The target is a TerB family tellurite resistance protein from Phaeodactylibacter sp., possibly a single domain of it. Its site is a largely helical surface that mixes hydrophobic and charged side chains.

Target sequence: MQHDWTYDEFSTFAMLYATSINTDVEPEDEELIRKRVDEATFRKMKEVFQNCSDIKCIDILRAYHDKYMADEPSRQRLLDDVRKLFEADEKYTNFERELVHMFKMVL

The binder was a 113-residue nanobody, numbered here sequentially rather than by an antibody scheme.

Starting sequence: QVQLVESGGGLVQPGRSLRLSCAASGYTGPPILMAWYRQAPGKQRELVASILIRGRPDYADSVKGRFTISRDNGKNTVYLQMNSLKPEDTAVYYCNVGGLGYWGQGTQVTVSS

Computed backbone of the complex, before any changes:
């Protein structure tokens, strides 16, 4: 485990990445993510995200497989949180598909 | 299973152009990120360019303004248009999907007089 991120930190990073891969981050999208966690957590994870290349972002997500995505309840928790944020939006469908693919490839 | 097939390499003179293609099969739906890497003899493999599912590209400084990455999501194919080629661009070029550990066999690009 390279980092000791909490679930709130990890999920915030994952959601920032999800909004960036489908569209530019809109103020409404960022505000939804900000409201899920305390301000310190959001600011920390936004800074990390803004300084990561797309390749590095994916590597980080994959590195947390064992901690947050190793079993079905853990994977479903993350997918549900992503789905809640982007409900009925094509963005979550593409991101959800990639997460499922990463689960299969890592396992 | 995922397969990646690179093509389009060759031997060309400095200043000329080549267009590389990489077709991905066995992947469900369009990949979020596709990328080109290259490895010159005796050197480490390095990222050349990447492109997100909606078309946002990123480039290594050494190729900005000369190379253009693009993708066709209907065909799960990524392209690299390489213009104004230099001897320093000589390498085996590999495509990669999403930073995963899957690599194709690569395609040789040689830029020489």
């Amino acid at each position: 485990m390279q980092h000791d991120w909490t679930y709130d930190e990890f999920s915030t990073f994952a959601m920032l990445y999800a909004t960036s891969i489908n569209t530019d981050v809109e103020p409404e999208d960022e505000e939804l993510i900000r409201k899920r966690v305390d301000e310190a957590t959001f600011r920390k994870m936004k800074e990390v995200f803004q300084n990561c290349s797309d390749i590095k972002c994916i590597d980080i997500l994959r590195a947390y497989h064992d901690k947050y995505m190793a079993d079905e309840p853990s994977r479903q928790r993350l997918l549900d949180d992503v789905r809640k944020l982007f409900e009925a939006d094509e963005k979550y469908t593409n991101f959800e598909r990639e997460l499922v693919h990463m689960f299969k490839m890592v396992l | 299973q995922v397969q990646l097939v690179e093509s389009g390499g060759g031997l060309v003179q400095p200043g000329r152009s080549l267009r590389l293609s990489c077709a991905a099969s066995g992947y469900t739906g369009p990949p979020i990120l596709m990328a080109w890497y290259r490895q010159a003899p005796g050197k480490q493999r390095e990222l050349v360019a990447s492109i997100l599912i909606r078309g946002r590209p990123d480039y290594a400084d050494s190729v900005k303004g000369r190379f253009t990455i693009s993708r066709d999501n209907g065909k799960n194919t990524v392209y690299l248009q390489m213009n104004s080629l230099k001897p320093e661009d000589t390498a085996v070029y590999y495509c990669n999907v999403g930073g995963l550990g899957y690599w194709g066999q690569g395609t040789q690009v040689t830029v020489s007089s």

All structures were generated by modelling, and the effects on binding were predicted from those interfaces rather than measured.

Initially, binder Ile32, Leu33, Leu47 and Leu52 lay against a patch formed by target Ile21, Ile55 and Ile58. Binder Arg56 made a salt bridge to target Asp54, while CDR3 rested on target Met105. Each candidate was built from, and compared with, the best design so far, called the parent sequence.

## Arg54Leu, Gly98Tyr and Gly99Asp

Together, Arg54Leu, Gly98Tyr and Gly99Asp were predicted to hurt binding. Binder Arg54 had hydrogen-bonded to the backbone of target Asn22, which a leucine side chain cannot do, and both CDR3 glycines had grazed target Arg62. The candidate could not be placed reliably, leaving the cause unresolved.

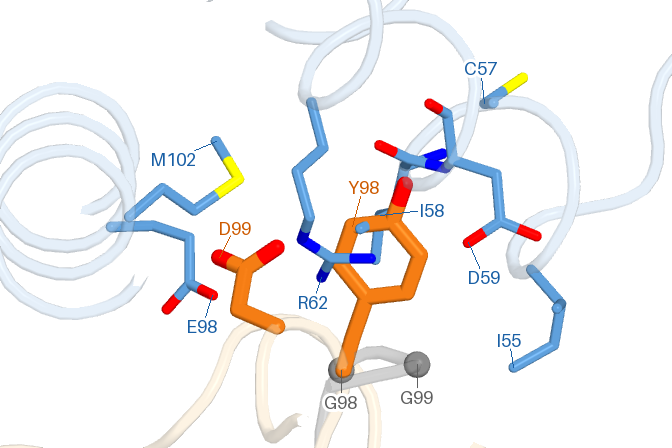
Gly98Tyr and Gly99Asp overlaid on the parent's pose near target Ile58, Asp59 and Arg62, with old side chains gray, new ones orange and target residues blue. Throughout, dashed lines are the polar contacts of just the one model drawn; the discussion ignores those that don't recur across predictions.

## Tyr27Trp and Ile53His

Predicted binding after Tyr27Trp and Ile53His improved, and this became the parent sequence. In CDR1, Tyr27 had rested on target His101, whereas Trp27 found no consistent partner. In CDR2, Ile53 had only brushed target Ile21, but His53 took over the packing against His101. Binder Ile32 also shifted from target Glu98 to Met105, a better hydrophobic match. Neither replacement was tested alone.

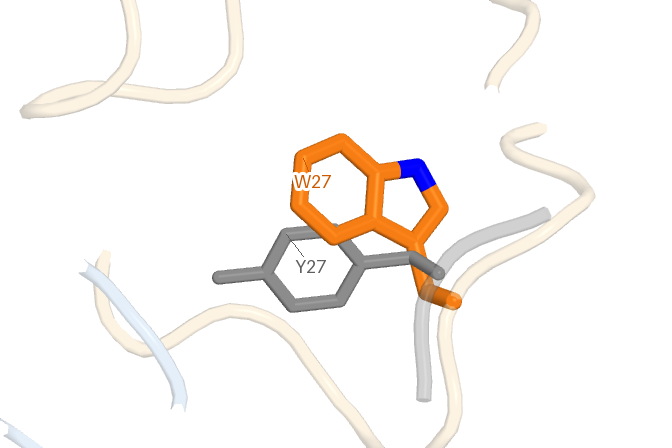
Tyr27Trp, with the old binder overlaid on the new pose and no target residue close enough to draw.

## Leu52Ala

With Leu52Ala applied, binding was expected to go down sharply. This CDR2 leucine had packed against target Ile21 and Asp54, and without it no convincing pose emerged. Alanine was presumably too short to fill that space.

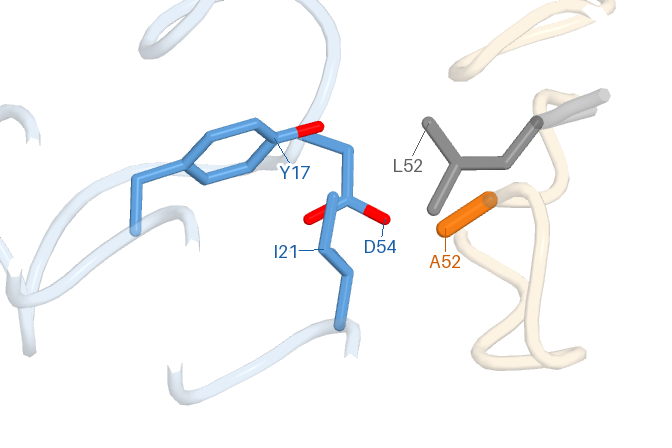
Leu52Ala beside target Tyr17, Ile21 and Asp54.

## Gly98Leu

Given Gly98Leu, computed binding dropped. The CDR3 glycine had lightly touched target Ile58 and Met105, but adding a hydrophobic side chain left the docking uncertain. Leucine may have crowded the interface or altered the loop's shape.

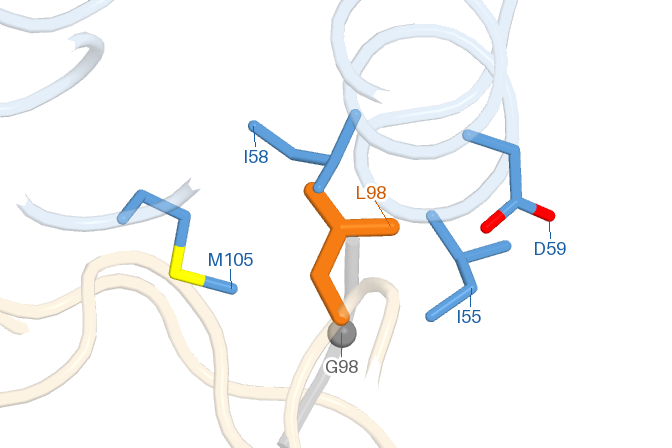
Gly98Leu overlaid on the parent's pose near target Ile55, Ile58 and Met105.

## His53Thr, Arg54Tyr and Gly99Gln

The modelled interface after His53Thr, Arg54Tyr and Gly99Gln was plausibly far less stable. The candidate gave up binder His53, which had packed on target His101, and binder Arg54, by then salt-bridged to target Glu98. It also altered Gly99, whose backbone had hydrogen-bonded to target Arg62. No dependable pose remained to separate these effects.

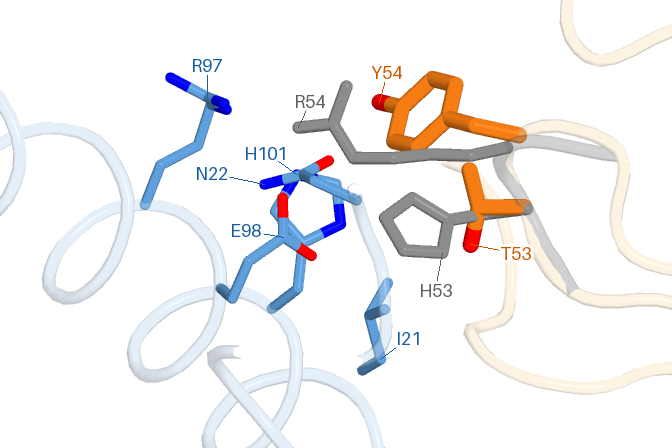
Arg54Tyr and His53Thr overlaid on the parent's pose near target Asn22, Glu98 and His101.

## Ala35Tyr, Arg54Thr and Leu100Thr

Ala35Tyr, Arg54Thr and Leu100Thr were predicted to hurt binding badly, and the pose was unresolved. Binder Ala35 had just reached target Ile55, so tyrosine may have been too bulky. Threonine could not keep binder Arg54's salt bridge, and offered less hydrophobic surface where binder Leu100 had met target Val106.

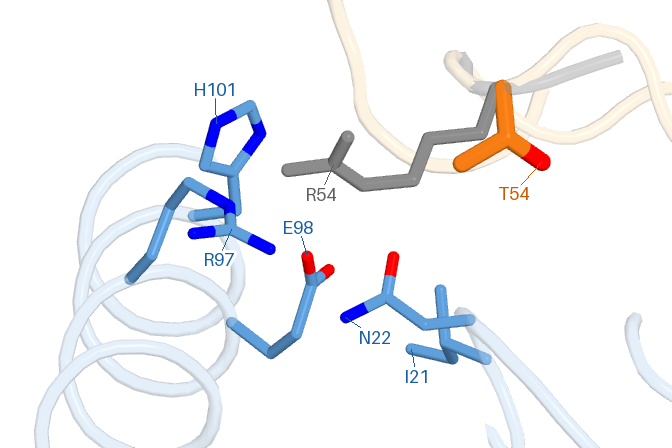
Arg54Thr overlaid on the parent's pose near target Asn22, Arg97 and Glu98.

## Leu33Arg

Predicted binding after Leu33Arg deteriorated severely, with no credible placement. This CDR1 leucine had packed against target Asp54, Ile55 and Ile58. Despite the nearby aspartate, a long, charged side chain was probably a poor fit against two isoleucines.

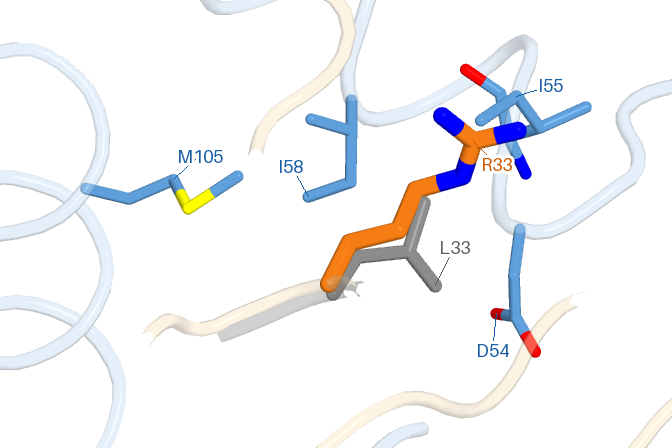
Leu33Arg overlaid on the parent's pose near target Asp54, Ile55 and Ile58.

## Asp58Glu

With Asp58Glu applied, binding was expected to go up, and the replacement was carried forward. In CDR2, Asp58 had scarcely reached target Ser53. Glutamate, one methylene longer, packed against target Ser53 and Asp54 and hydrogen-bonded to the latter's backbone. That reach apparently outweighed bringing two negative charges together.

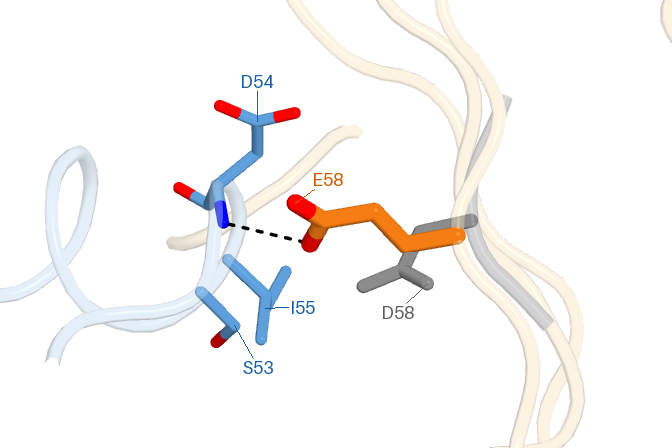
Asp58Glu beside target Ser53, Asp54 and Ile55.

## Pro30Leu, Arg56Tyr and Leu100Arg

Given Pro30Leu, Arg56Tyr and Leu100Arg, computed binding dropped steeply, and no pose was trustworthy. Binder Arg56 had bonded to both target Asp54 and the Ser20 backbone, and tyrosine lacks its charge. Binder Pro30 had made a backbone hydrogen bond to target His101, while Leu100 had lain against target Arg62, which might repel another arginine. Any of the three could have contributed.

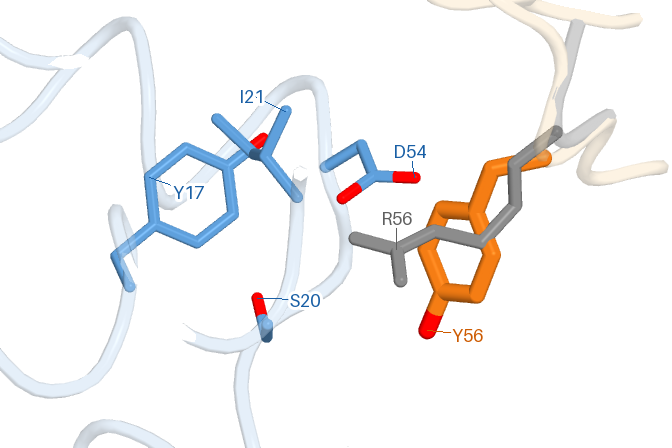
Arg56Tyr overlaid on the parent's pose near target Ser20, Ile21 and Asp54.

## Ile32Asp and Arg56Asn

The modelled interface after Ile32Asp and Arg56Asn was plausibly much less stable, and the candidate did not dock convincingly. Binder Ile32 had nestled among target Ile58, His101, Met102 and Met105, where burying a carboxylate would probably be costly. Asparagine also removed the charge that had paired with target Asp54.

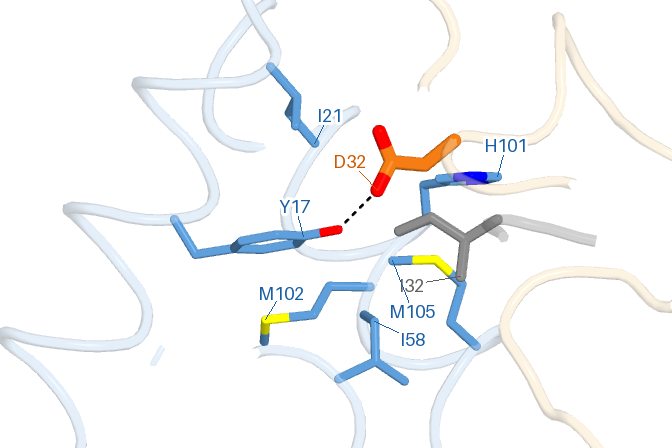
Ile32Asp among target Ile58, His101, Met102 and Met105.

## Ile32Leu, Gly98Pro and Leu100Pro

Ile32Leu, Gly98Pro and Leu100Pro were predicted to help binding, and all entered the parent sequence. Binder Leu32 stayed against target His101, Met102 and Met105 but exchanged Ile58 for Ile21. In CDR3, Pro98 packed on target Ile55, and position 100 moved from target Arg62 to Met105. The compact prolines may have stiffened the loop while adding hydrophobic contact, though the gain belonged to the set.

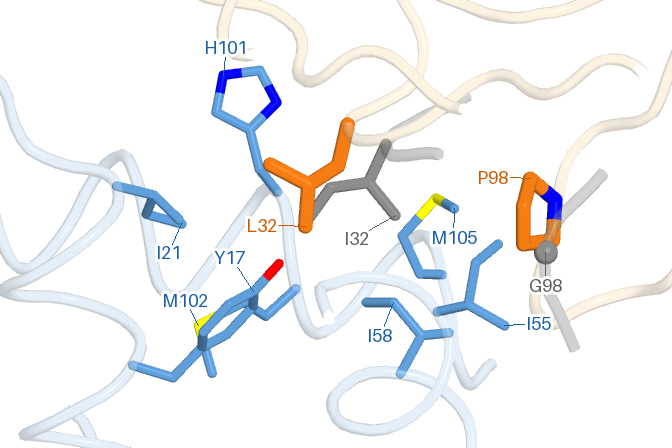
Ile32Leu and Gly98Pro near target Ile21, Ile55, Met102 and Met105.

## Gly99Arg

Predicted binding after Gly99Arg deteriorated greatly. The CDR3 arginine reached target Met105 and Leu107, hydrogen-bonding to the Leu107 backbone, but the backbone bond to target Arg62 passed from binder position 99 to Pro98. Binder Pro98 left target Ile55, and binder Trp27 lost a contact it had acquired with target Met105. The new contacts seemingly came at the price of displacing neighbours.

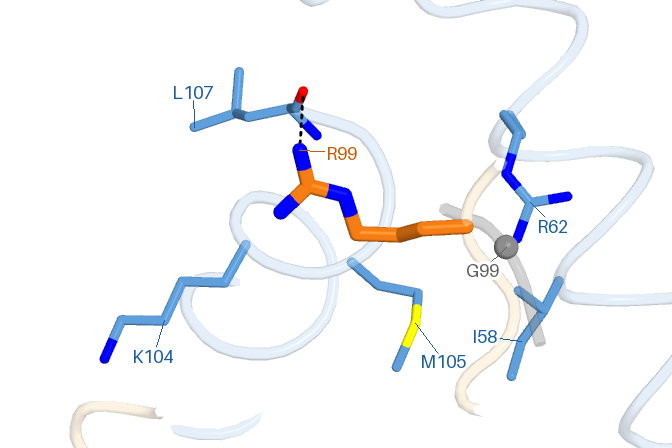
Gly99Arg near target Arg62, Met105 and Leu107.

## His53Glu, Glu58Asn and Val97Ala

With His53Glu, Glu58Asn and Val97Ala applied, binding was expected to go down substantially. Binder His53 had packed on target Ile21 and His101 and hydrogen-bonded to target Glu98, whereas glutamate made only a hydrogen bond to His101. The shorter binder Asn58 hardly reached target Asp54, and binder Ala97 lost valine's packing on target Met105. The loss was probably shared.

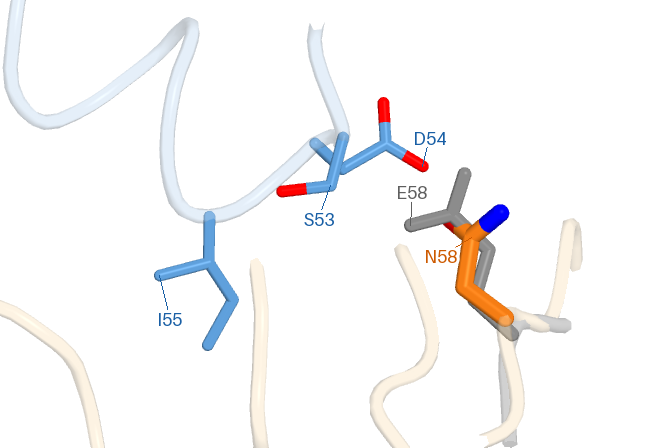
Glu58Asn beside target Ser53, Asp54 and Ile55.

## Thr28Ser, Pro30Asn and Leu52Ile

Given Thr28Ser, Pro30Asn and Leu52Ile, computed binding rose, making this the parent sequence. Binder Ser28 kept the backbone hydrogen bond to target Lys104, Asn30 skimmed target His101 as proline had, and Ile52 still packed on target Ile21 and Asp54. These unchanged contacts did not explain the gain.

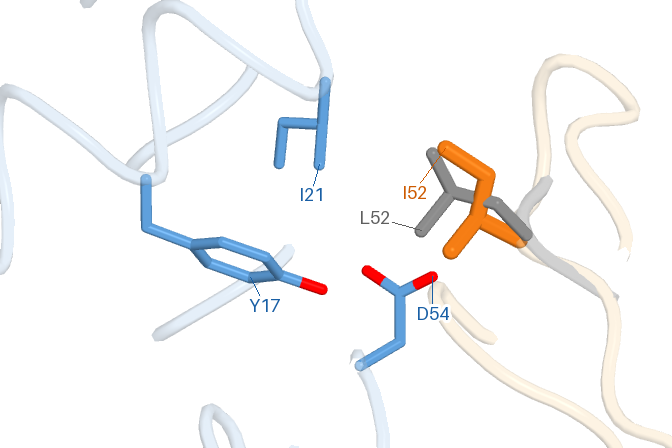
Leu52Ile beside target Tyr17, Ile21 and Asp54.

## Leu33Tyr, Ile52Lys and Gly99Arg

The modelled interface after Leu33Tyr, Ile52Lys and Gly99Arg was plausibly far less stable, with no reliable pose. Gly99Arg had already been unfavorable alone. The other replacements put a bulky ring where binder Leu33 had met target Ile55 and Ile58, and a charge where binder Ile52 had met target Ile21, perhaps compounding the problem.

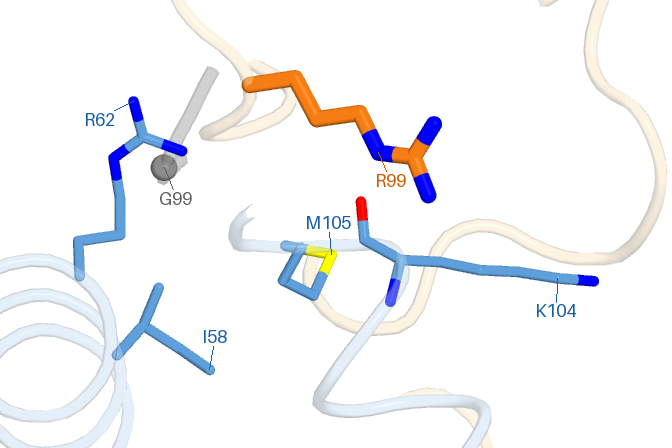
Gly99Arg overlaid on the parent's pose near target Ile58, Arg62 and Met105.

## Ser28Gly, Leu32Ile and Leu33Tyr

Ser28Gly, Leu32Ile and Leu33Tyr were predicted to hurt binding severely, and the placement was again doubtful. Isoleucine had served at binder position 32 earlier, so suspicion fell more on tyrosine crowding target Ile55 and Ile58, or on glycine loosening CDR1 where it had bonded to target Lys104.

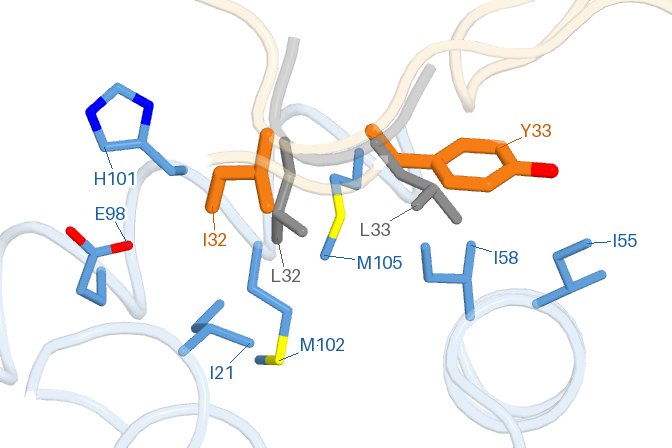
Leu32Ile and Leu33Tyr near target Ile21, Ile55, Ile58 and Met105.

## Trp27Tyr and Ser28Thr

Predicted binding after Trp27Tyr and Ser28Thr deteriorated. Binder Trp27 had by then settled against target Lys104 and Met105, which the smaller tyrosine only grazed. Position 28 also lost its backbone hydrogen bond to target Lys104. Since threonine had made that bond earlier, the smaller ring was the likelier cause, though it was not isolated.

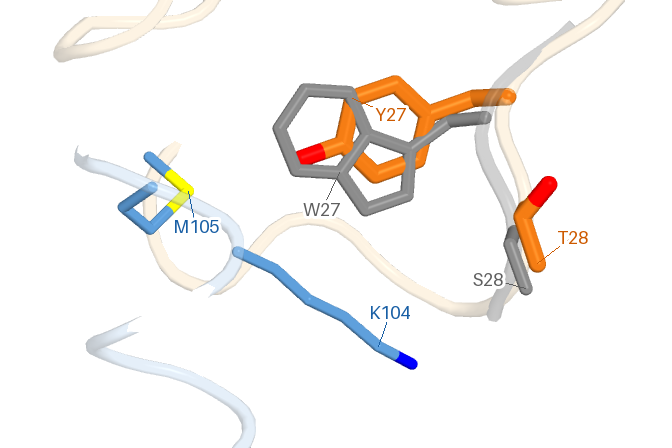
Trp27Tyr and Ser28Thr beside target Lys104 and Met105.

## The final design and its target

The best design carried Tyr27Trp, Thr28Ser, Pro30Asn, Ile32Leu, Leu52Ile, Ile53His, Asp58Glu, Gly98Pro and Leu100Pro. It was predicted to bind far better than the start, through a confidently modelled interface.

Final sequence: QVQLVESGGGLVQPGRSLRLSCAASGWSGNPLLMAWYRQAPGKQRELVASIIHRGRPEYADSVKGRFTISRDNGKNTVYLQMNSLKPEDTAVYYCNVPGPGYWGQGTQVTVSS

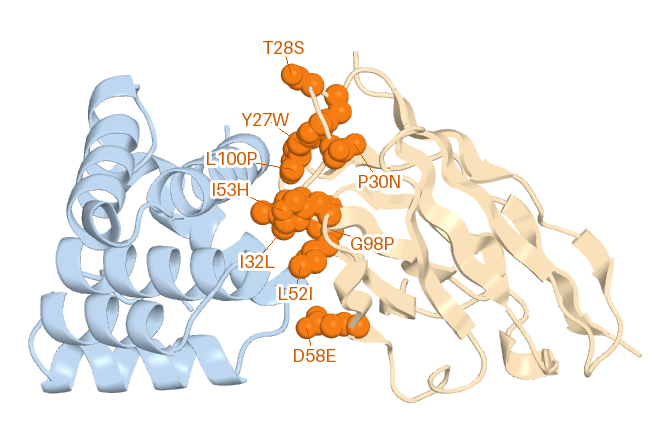
The final complex, with the target pale blue, the binder pale orange and side chains that differ from the start as orange spheres.

The predictions favored leucine-sized aliphatic side chains at binder positions 32, 33 and 52, covering target Ile21, Ile55, Ile58, Met102 and Met105. Around these, they favored Arg56 pairing with target Asp54, a glutamate at 58 long enough to reach that residue's backbone, and His53 meeting target Glu98 and His101. At the edge, they favored a broad tryptophan at binder position 27 against target Lys104 and Met105, and a compact CDR3 in which Val97, Pro98 and Pro100 packed on target Met105 and Ile55 while the Gly99 backbone bonded to target Arg62. Many of these preferences rested on grouped replacements.

The clearest things to avoid, each tested alone, were alanine at binder position 52, arginine at 33 or 99, and leucine at 98. More broadly, the predictions favored keeping charges and aromatic bulk away from the three central aliphatic positions, and gaining contact through modest changes in reach and shape.